Side-chain swaps in a minibinder for a ribosomal-protein-alanine acetyltransferase

The target, ribosomal-protein-alanine acetyltransferase from Rubidibacter lacunae, has the sequence: MRPLQDHLRNRIRSPTRTLQLCPTALDRLLVNRPLICRTLCEADVATVADFDRRYLGGMWSEEGYQRELTSPNSEILLLATPPSTFSNAGETRPGETIAAWGSFWAILDEAHVTLLGVVPEYRQQGLGQLLLASLLQRAIARKLRRATLEVRKSNQAARSLYAKFGFRPVGERPNYYRNPPEAATILWRNKLQTSTTAVAIANLWERGRDRAYQCGWQLID

The 66-residue binder starts as: MSESEEIKKKIIEKLKEIIDENSDEETKKQAKKLLRMYERVLKSGSPQALKKLQDIVLKYLKLVEK

Modelled complex:
Amino acid sequence: MRPLQDHLRNRIRSPTRTLQLCPTALDRLLVNRPLICRTLCEADVATVADFDRRYLGGMWSEEGYQRELTSPNSEILLLATPPSTFSNAGETRPGETIAAWGSFWAILDEAHVTLLGVVPEYRQQGLGQLLLASLLQRAIARKLRRATLEVRKSNQAARSLYAKFGFRPVGERPNYYRNPPEAATILWRNKLQTSTTAVAIANLWERGRDRAYQCGWQLID
Amino acid sequence: MSESEEIKKKIIEKLKEIIDENSDEETKKQAKKLLRMYERVLKSGSPQALKKLQDIVLKYLKLVEK
């Protein structure tokens, strides 16, 4: 993995150092946690609705997520640990971690990103970038030509992320957000169907994956 | 009824009119999609989600008038 040079403390080194293993060094040999990017399913709805209420201000209720699941015009993606395939009789699956979720509406030729959430303890680990890249790849696969979204004017981290993806400001909605009240900046990412855009999104996807790896995740299929 | 409720009612009426009367099948198909989405968000979306979708639908209705 090419991107590990700036995290030398966390990088697993060549075999020439195996003779120095101790209990503390064994923590450095732990395998990264598996991570999958997958579509929301009914079993996820209660957890994601709770996260929406707690971290996004309640974009949709649990019933709202149920209704979005059945819409062919909605894409809802998660970054999560894979479900366990082992269980004892009568036991539910071990705790699955959902780290991020995001969605868009496909309307006409546009992807209208409706939400992009990262659970607070998993922020700054590349997951927002990885998820947004994955959503835009789905929009490209759907033949959509533009992506649009709203963001709080004050949310510099999100605006910086969107700028990396080529989103540009095109307008505002005053008093769009509540608690606290705040204007939204409206952002557009044009020209989704060009090869230049496809390459740019793929590069951002790889950088997000690489950052997630440095932070203890291993994206799997 | 309030101005907000009048707008919602008019949007629903205009979308139904397109579905029932427009000669273009793709236009009718899009209006059906938007009506289903609009009704879902009215029932279960935040005011923010509704505002976003309402602006999208109003833009669509202006395009169809051309």

The site centers on target strands bearing Trp105, Ile107, His112 and Thr114, with Glu150 and Arg173 nearby. Around them lie a helix carrying Glu63, Arg67 and Glu68, and loops carrying Met59, Trp60, Ser71, Asn73 and Tyr176. The binder presents its second and third helices and the loop between them. All structures and binding effects here are computed from models, not measured. Each variant is compared with the parent sequence, the best design up to that point.

The first variant combines R40K and L53Q, and predicted binding is greatly reduced. In the parent, the binder's Arg40 lies against target Arg67 and hydrogen-bonds to Ser71, while its Leu53 rests on target Trp105. The variant has no reliably modelled placement, so its contacts cannot be read. A shorter basic side chain and a polar group beside tryptophan are both plausible costs.

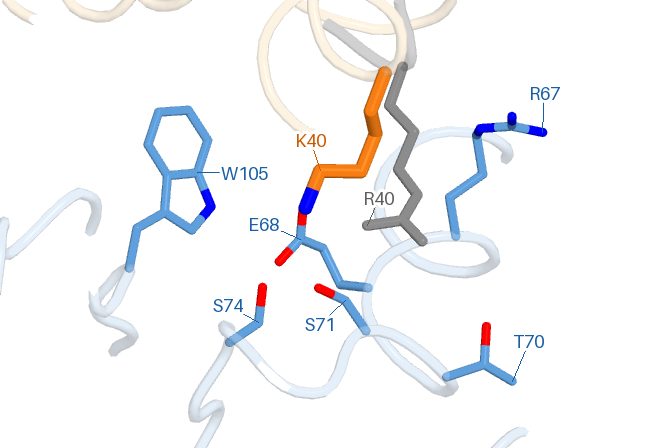
R40K is shown near Arg67, Glu68 and Ser71, with the old side chain gray, the new one orange and target residues blue. Each close-up shows one of several predicted models, with close polar atoms joined by dashes; the text counts only contacts that most of the models share.

K33E with D55Y is predicted to improve binding. On binder helix 2, Glu33 keeps lysine's contact with target Asn73 and adds a hydrogen bond. On helix 3, Tyr55 trades aspartate's salt bridge to target Arg173 for packing against Arg173 and Tyr176, flat groups that can suit an aromatic ring. The binder's Lys51 also gains a hydrogen bond to the target backbone at Tyr176. Either swap could be responsible, and both enter the parent sequence.

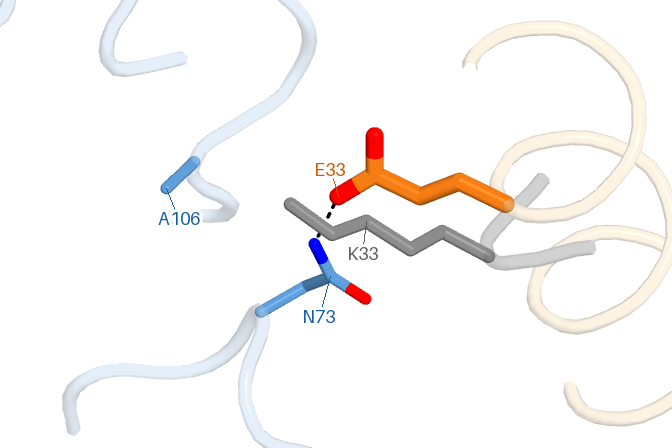
K33E is shown with target Asn73 and Ala106.

Pairing S44D with Y55E gives a much poorer predicted binder. The binder's Ser44 only grazes the target, whereas Asp44 forms a salt bridge with target Arg67 but sits near Glu63. Likewise, Glu55 pairs with target Arg173 but approaches Glu150, and the ring's packing on Tyr176 is gone. On this surface of mixed charge, repulsion may offset each new ion pair.

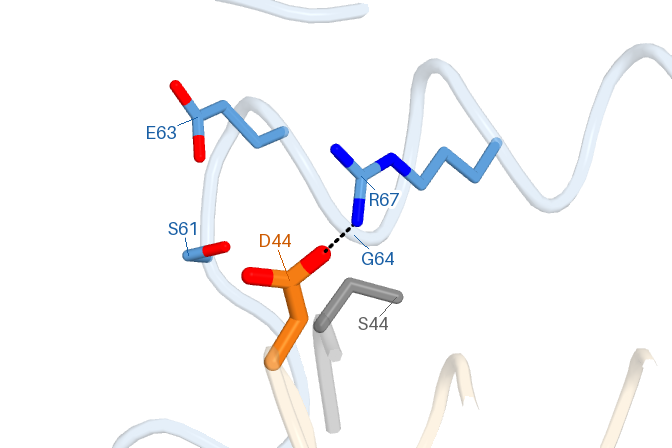
S44D is shown with target Ser61, Glu63 and Arg67.

With R40L and K52Y, predicted binding falls sharply. Binder Leu40 still touches target Arg67 but cannot reproduce arginine's salt bridge to Glu68 or hydrogen bond to Ser71. The parent's Lys52 lies along target Trp105, His112 and Thr114, bonding to the Val113 backbone and pairing with Glu150. Tyrosine keeps only the Trp105 contact. Both positions probably need a polar, charged tip as well as a hydrocarbon stem.

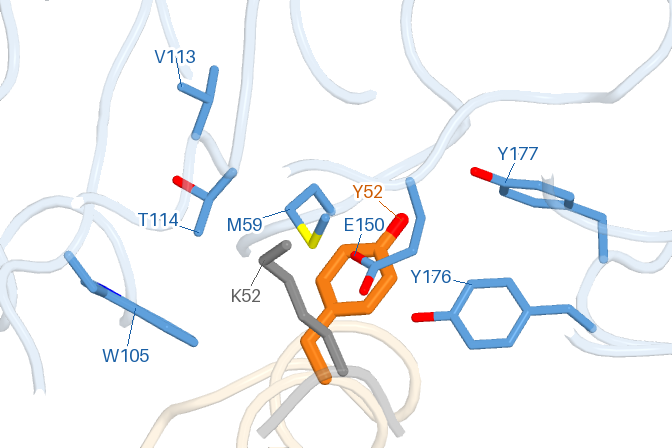
K52Y is shown with target Trp105, Val113, Thr114 and Glu150.

A49F and K51M leave predicted binding essentially unchanged. The binder's Ala49 touches target Trp60, and phenylalanine extends this to Met59, Trp105, Thr114 and Leu115. Binder Met51 stays against target Tyr176 but lacks lysine's backbone hydrogen bond. A gain and a loss may cancel, or neither may matter much. The parent sequence is retained.

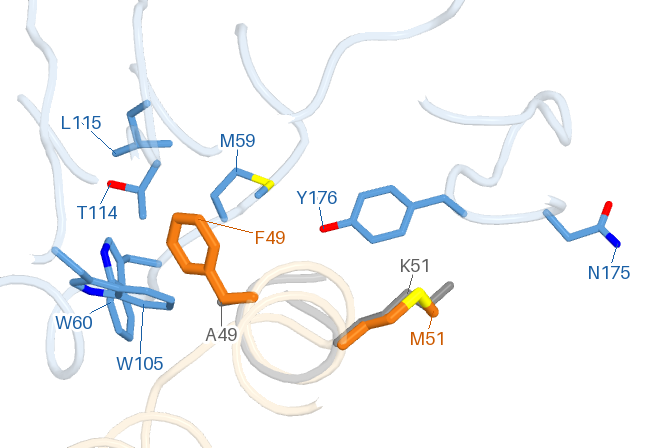
A49F and K51M are shown with target Met59, Trp60, Trp105 and Tyr176.

The variant carrying R40Y and K52R is predicted to bind far less well. Binder Tyr40 loses arginine's links to target Glu68 and Ser71. Arg52 preserves the bonds to target Val113 and Glu150 and adds one to the Thr114 backbone, but leaves His112. The binder's Val41 and Ser46 also lose contacts, suggesting that the larger side chains shift the fit.

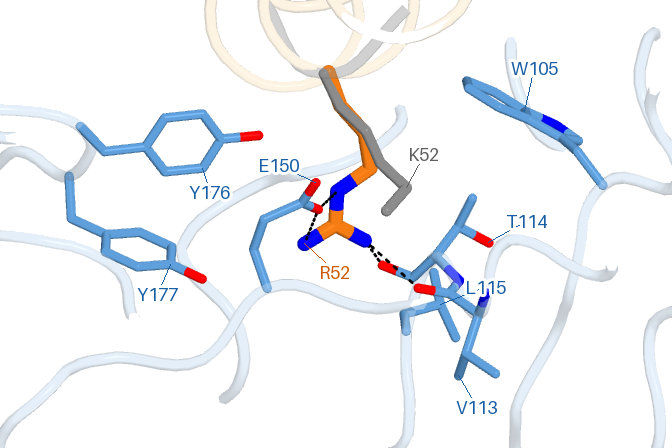
K52R is shown with target Trp105, Val113, Thr114 and Glu150.

M37F together with K51Q reduces predicted binding. Binder Phe37 touches the same target residues as methionine, Asn73, Trp105 and Ile107, and Gln51 keeps both the packing and the hydrogen bond at target Tyr176. The binder's Gln48 slips off Tyr176, but otherwise the contacts offer little explanation.

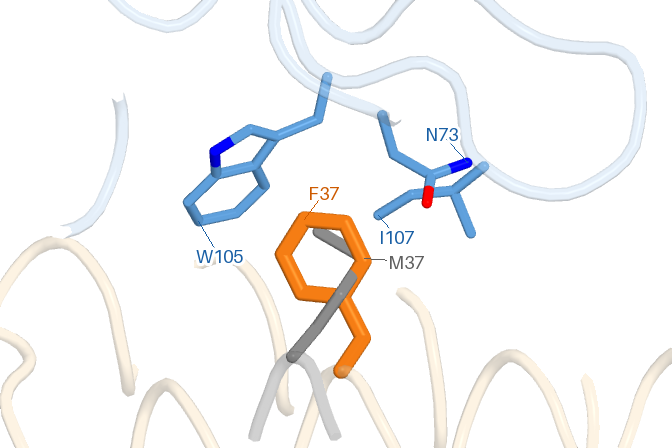
M37F is shown with target Asn73, Trp105 and Ile107.

K51F and L53F are predicted to impair binding severely. Binder Phe53 adds target Ile107 to leucine's contact with Trp105. However, Phe51 loses lysine's hydrogen bond and hardly reaches target Tyr176, and the binder's Tyr55 leaves that residue too. The added bulk may keep helix 3 from settling against this loop.

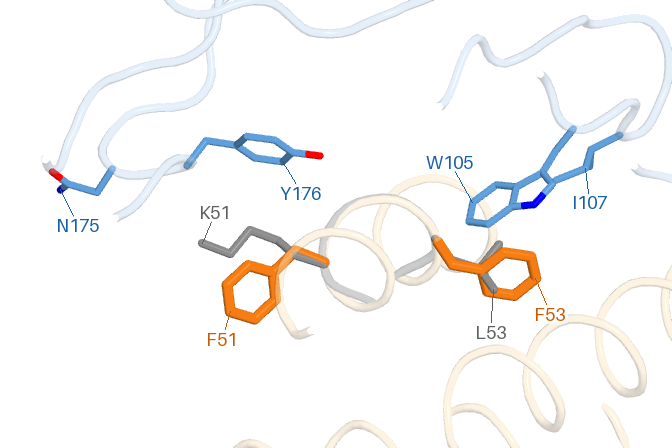
K51F and L53F are shown with target Trp105, Ile107 and Tyr176.

When S44A joins K51H, predicted binding is reduced. Binder Ala44 sits closer than serine did, touching target Glu63 and bonding through its backbone to Ser61. His51 remains on target Tyr176 without the hydrogen bond. That loss may contribute, although the Met51 variant lacks the same bond with no net penalty.

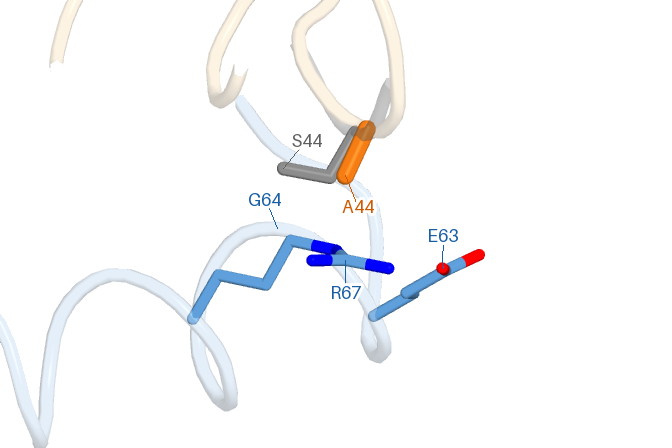
S44A is shown with target Glu63, Gly64 and Arg67.

Swapping in M37S and K52F yields a far poorer predicted binder. No dependable bound arrangement emerges. Serine is probably too small to replace the binder's Met37 against target Trp105 and Ile107, and phenylalanine cannot make the bonds that its Lys52 forms with target Val113 and Glu150.

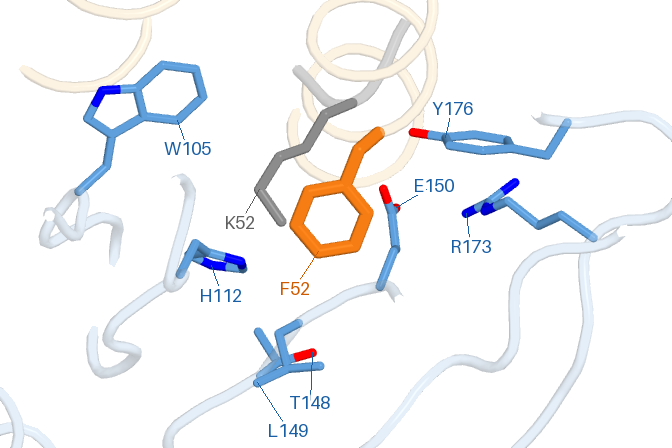
K52F is shown with target Trp105, His112 and Glu150.

For M37S with V41F, predicted binding is greatly reduced. Binder Ser37 makes no lasting contact where methionine met target Asn73, Trp105 and Ile107. Phe41 touches target Trp105 but loses valine's contact with Trp60, and the binder's Ser46 parts from target Met59. Extra bulk one helical turn away does not appear to replace the methionine.

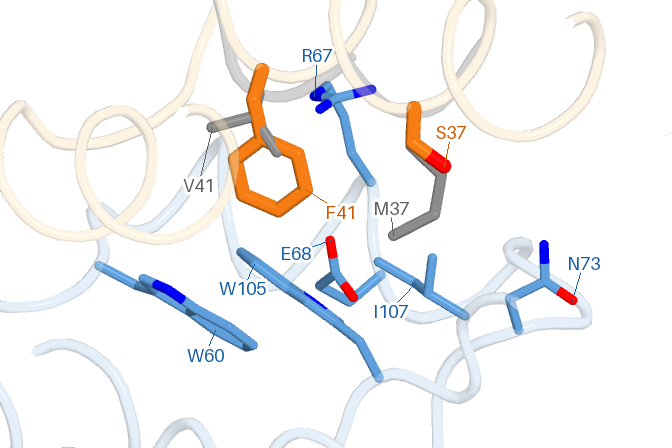
V41F and M37S are shown with target Trp60, Asn73, Trp105 and Ile107.

E13S and Q48K produce a better predicted binder. Position 13, on binder helix 1, has no steady target contact before or after. Binder Gln48 lay against target Tyr176 and Tyr177, but lysine turns to Gly57 and Met59, hydrogen-bonding to the Gly57 backbone. The binder's Ser46 moves from target Met59 to pack on Trp60 and bond with Ser61. This rearrangement is the likelier source of the gain, though an indirect effect of E13S is possible. Both swaps join the parent sequence.

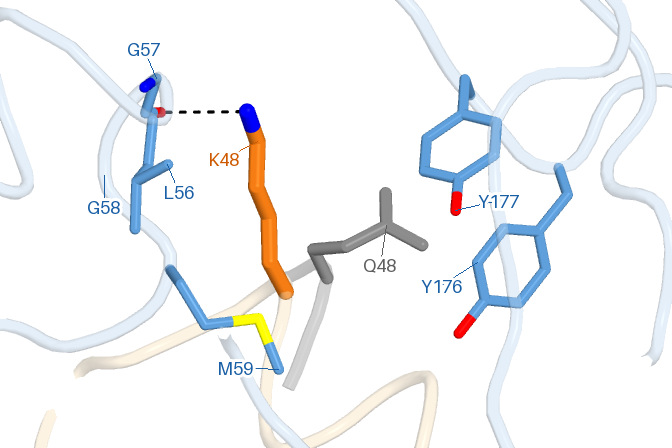
Q48K is shown with target Gly57, Met59, Tyr176 and Tyr177.

R40Y plus L42V is predicted to impair binding. Binder position 42 stays clear of the target. Tyr40 packs on target Arg67, Glu68 and Ser71 and hydrogen-bonds to the first two, but gives up arginine's salt bridge to Glu68 and bond to Ser71. The binder's Ser46 also leaves target Trp60. Neutral hydrogen bonds seem an incomplete substitute for the ion pair.

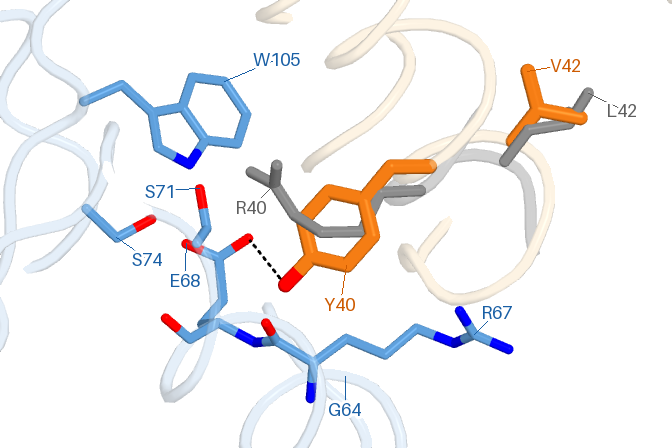
R40Y, from the variant with L42V, is shown with target Arg67, Glu68 and Ser71.

With M37F and V41I, predicted binding is reduced. Binder Phe37 keeps methionine's partners, while Ile41 holds target Trp105 but loses valine's contact with Trp60. The binder's Ser46 loses Trp60 as well, despite new contacts elsewhere. This stretch of helix 2 may have little room for larger side chains.

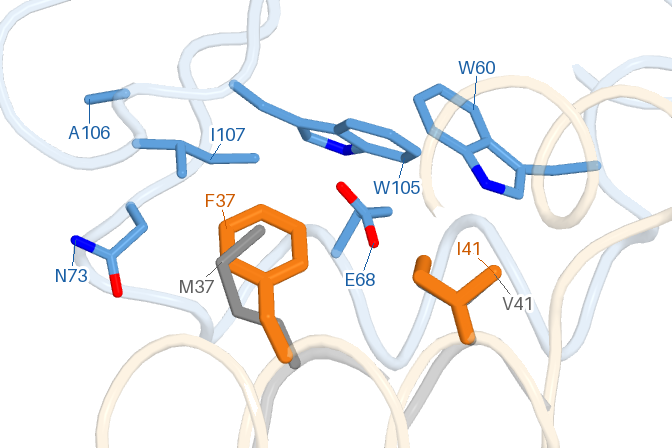
M37F and V41I are shown with target Trp60, Asn73, Trp105 and Ile107.

Combining R40Y and L53A lowers predicted binding steeply. Of arginine's partners, binder Tyr40 keeps only target Arg67, and Ala53 scarcely reaches the target Trp105 ring that leucine covered. Polar and hydrophobic anchors are probably weakened together.

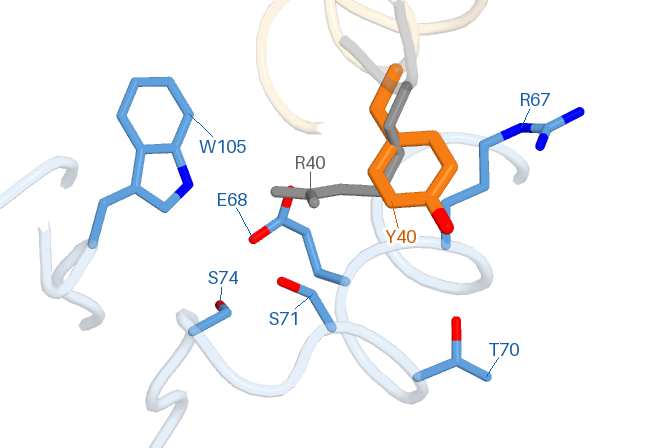
R40Y is shown with target Arg67, Glu68, Ser71 and Trp105.

R40Y with K51Q makes a much poorer predicted binder. Binder Tyr40 hydrogen-bonds to target Glu68 in place of the salt bridge and loses Ser71. Gln51 touches target Tyr176, here without the hydrogen bond. The binder's Ser46 retreats from target Trp60 and Ser61 to Gly58 and Met59, so the disturbance seems to spread to the connecting loop.

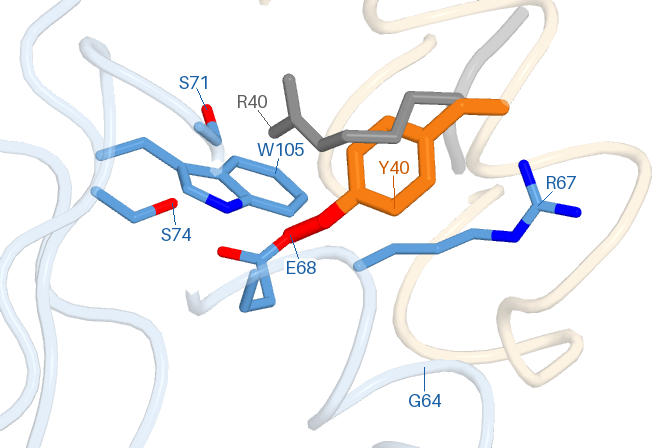
R40Y is shown with target Gly64, Arg67, Glu68 and Ser71.

A49G and K51R are predicted to impair binding. Without alanine's methyl group, binder position 49 only brushes target Trp60 and Trp105, and glycine also tends to destabilize helices. Arg51 keeps lysine's interactions with target Tyr176 but brings its charge near Arg178. Lost packing and repulsion could each contribute.

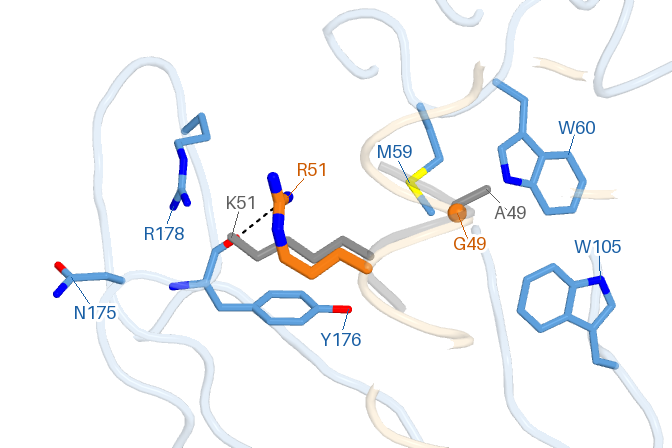
K51R and A49G are shown with target Trp60, Trp105, Tyr176 and Arg178.

Under M37F and R40Y, predicted binding is greatly reduced. Binder Phe37 again matches methionine's contacts. Tyr40 bonds to target Thr70 and the Arg67 backbone instead of Glu68 and Ser71, and the binder's Ser46 loses its bonds to target Ser61. As in the other Tyr40 variants, the missing salt bridge is a likely cost.

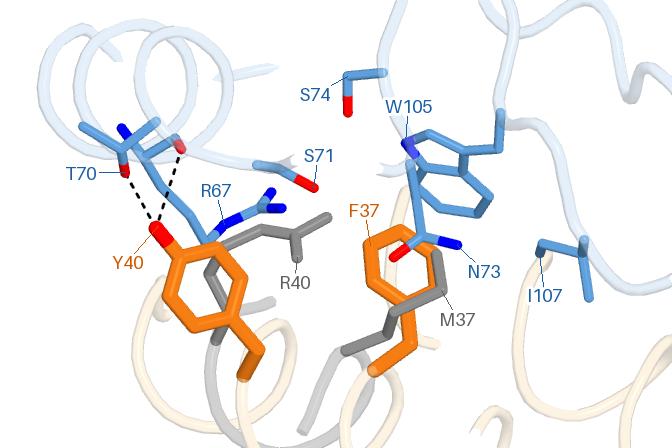
R40Y and M37F are shown with target Arg67, Thr70, Ser71 and Trp105.

The best design carries E13S, K33E, Q48K and D55Y. It is predicted to bind far better than the starting sequence, with a confidently modelled interface: MSESEEIKKKIISKLKEIIDENSDEETKKQAKELLRMYERVLKSGSPKALKKLQYIVLKYLKLVEK

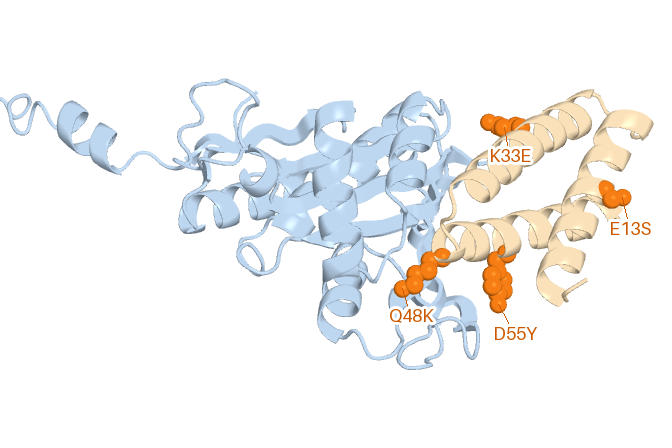
The final complex is shown with the target pale blue, the binder pale orange and side chains that differ from the start as orange spheres.

Because every variant contains two swaps, preferences at single positions remain inferences. The predictions favor a hydrophobic center of moderately sized side chains, with the binder's Met37, Val41, Ala49, Leu53 and Ile56 surrounding target Trp105 and reaching Trp60 and Ile107. Two long basic binder residues flank it: Arg40 for target Glu68 and Ser71, and Lys52 for target Glu150 and the Val113 backbone. At the edges, they favor the binder's Glu33 against target Asn73, Ser46 against Ser61, Lys48 against Gly57, and Lys51 and aromatic Tyr55 against Tyr176.

The predictions disfavor replacing the binder's Arg40 or Lys52, even with another basic residue, shrinking its positions 37, 49 or 53, and placing phenylalanine at 37, 41 or 53. Position 49 appears able to take a ring, though without net benefit in the pairing tried. New charges are best kept away from like charges on the target, notably Glu63, Glu150 and Arg178.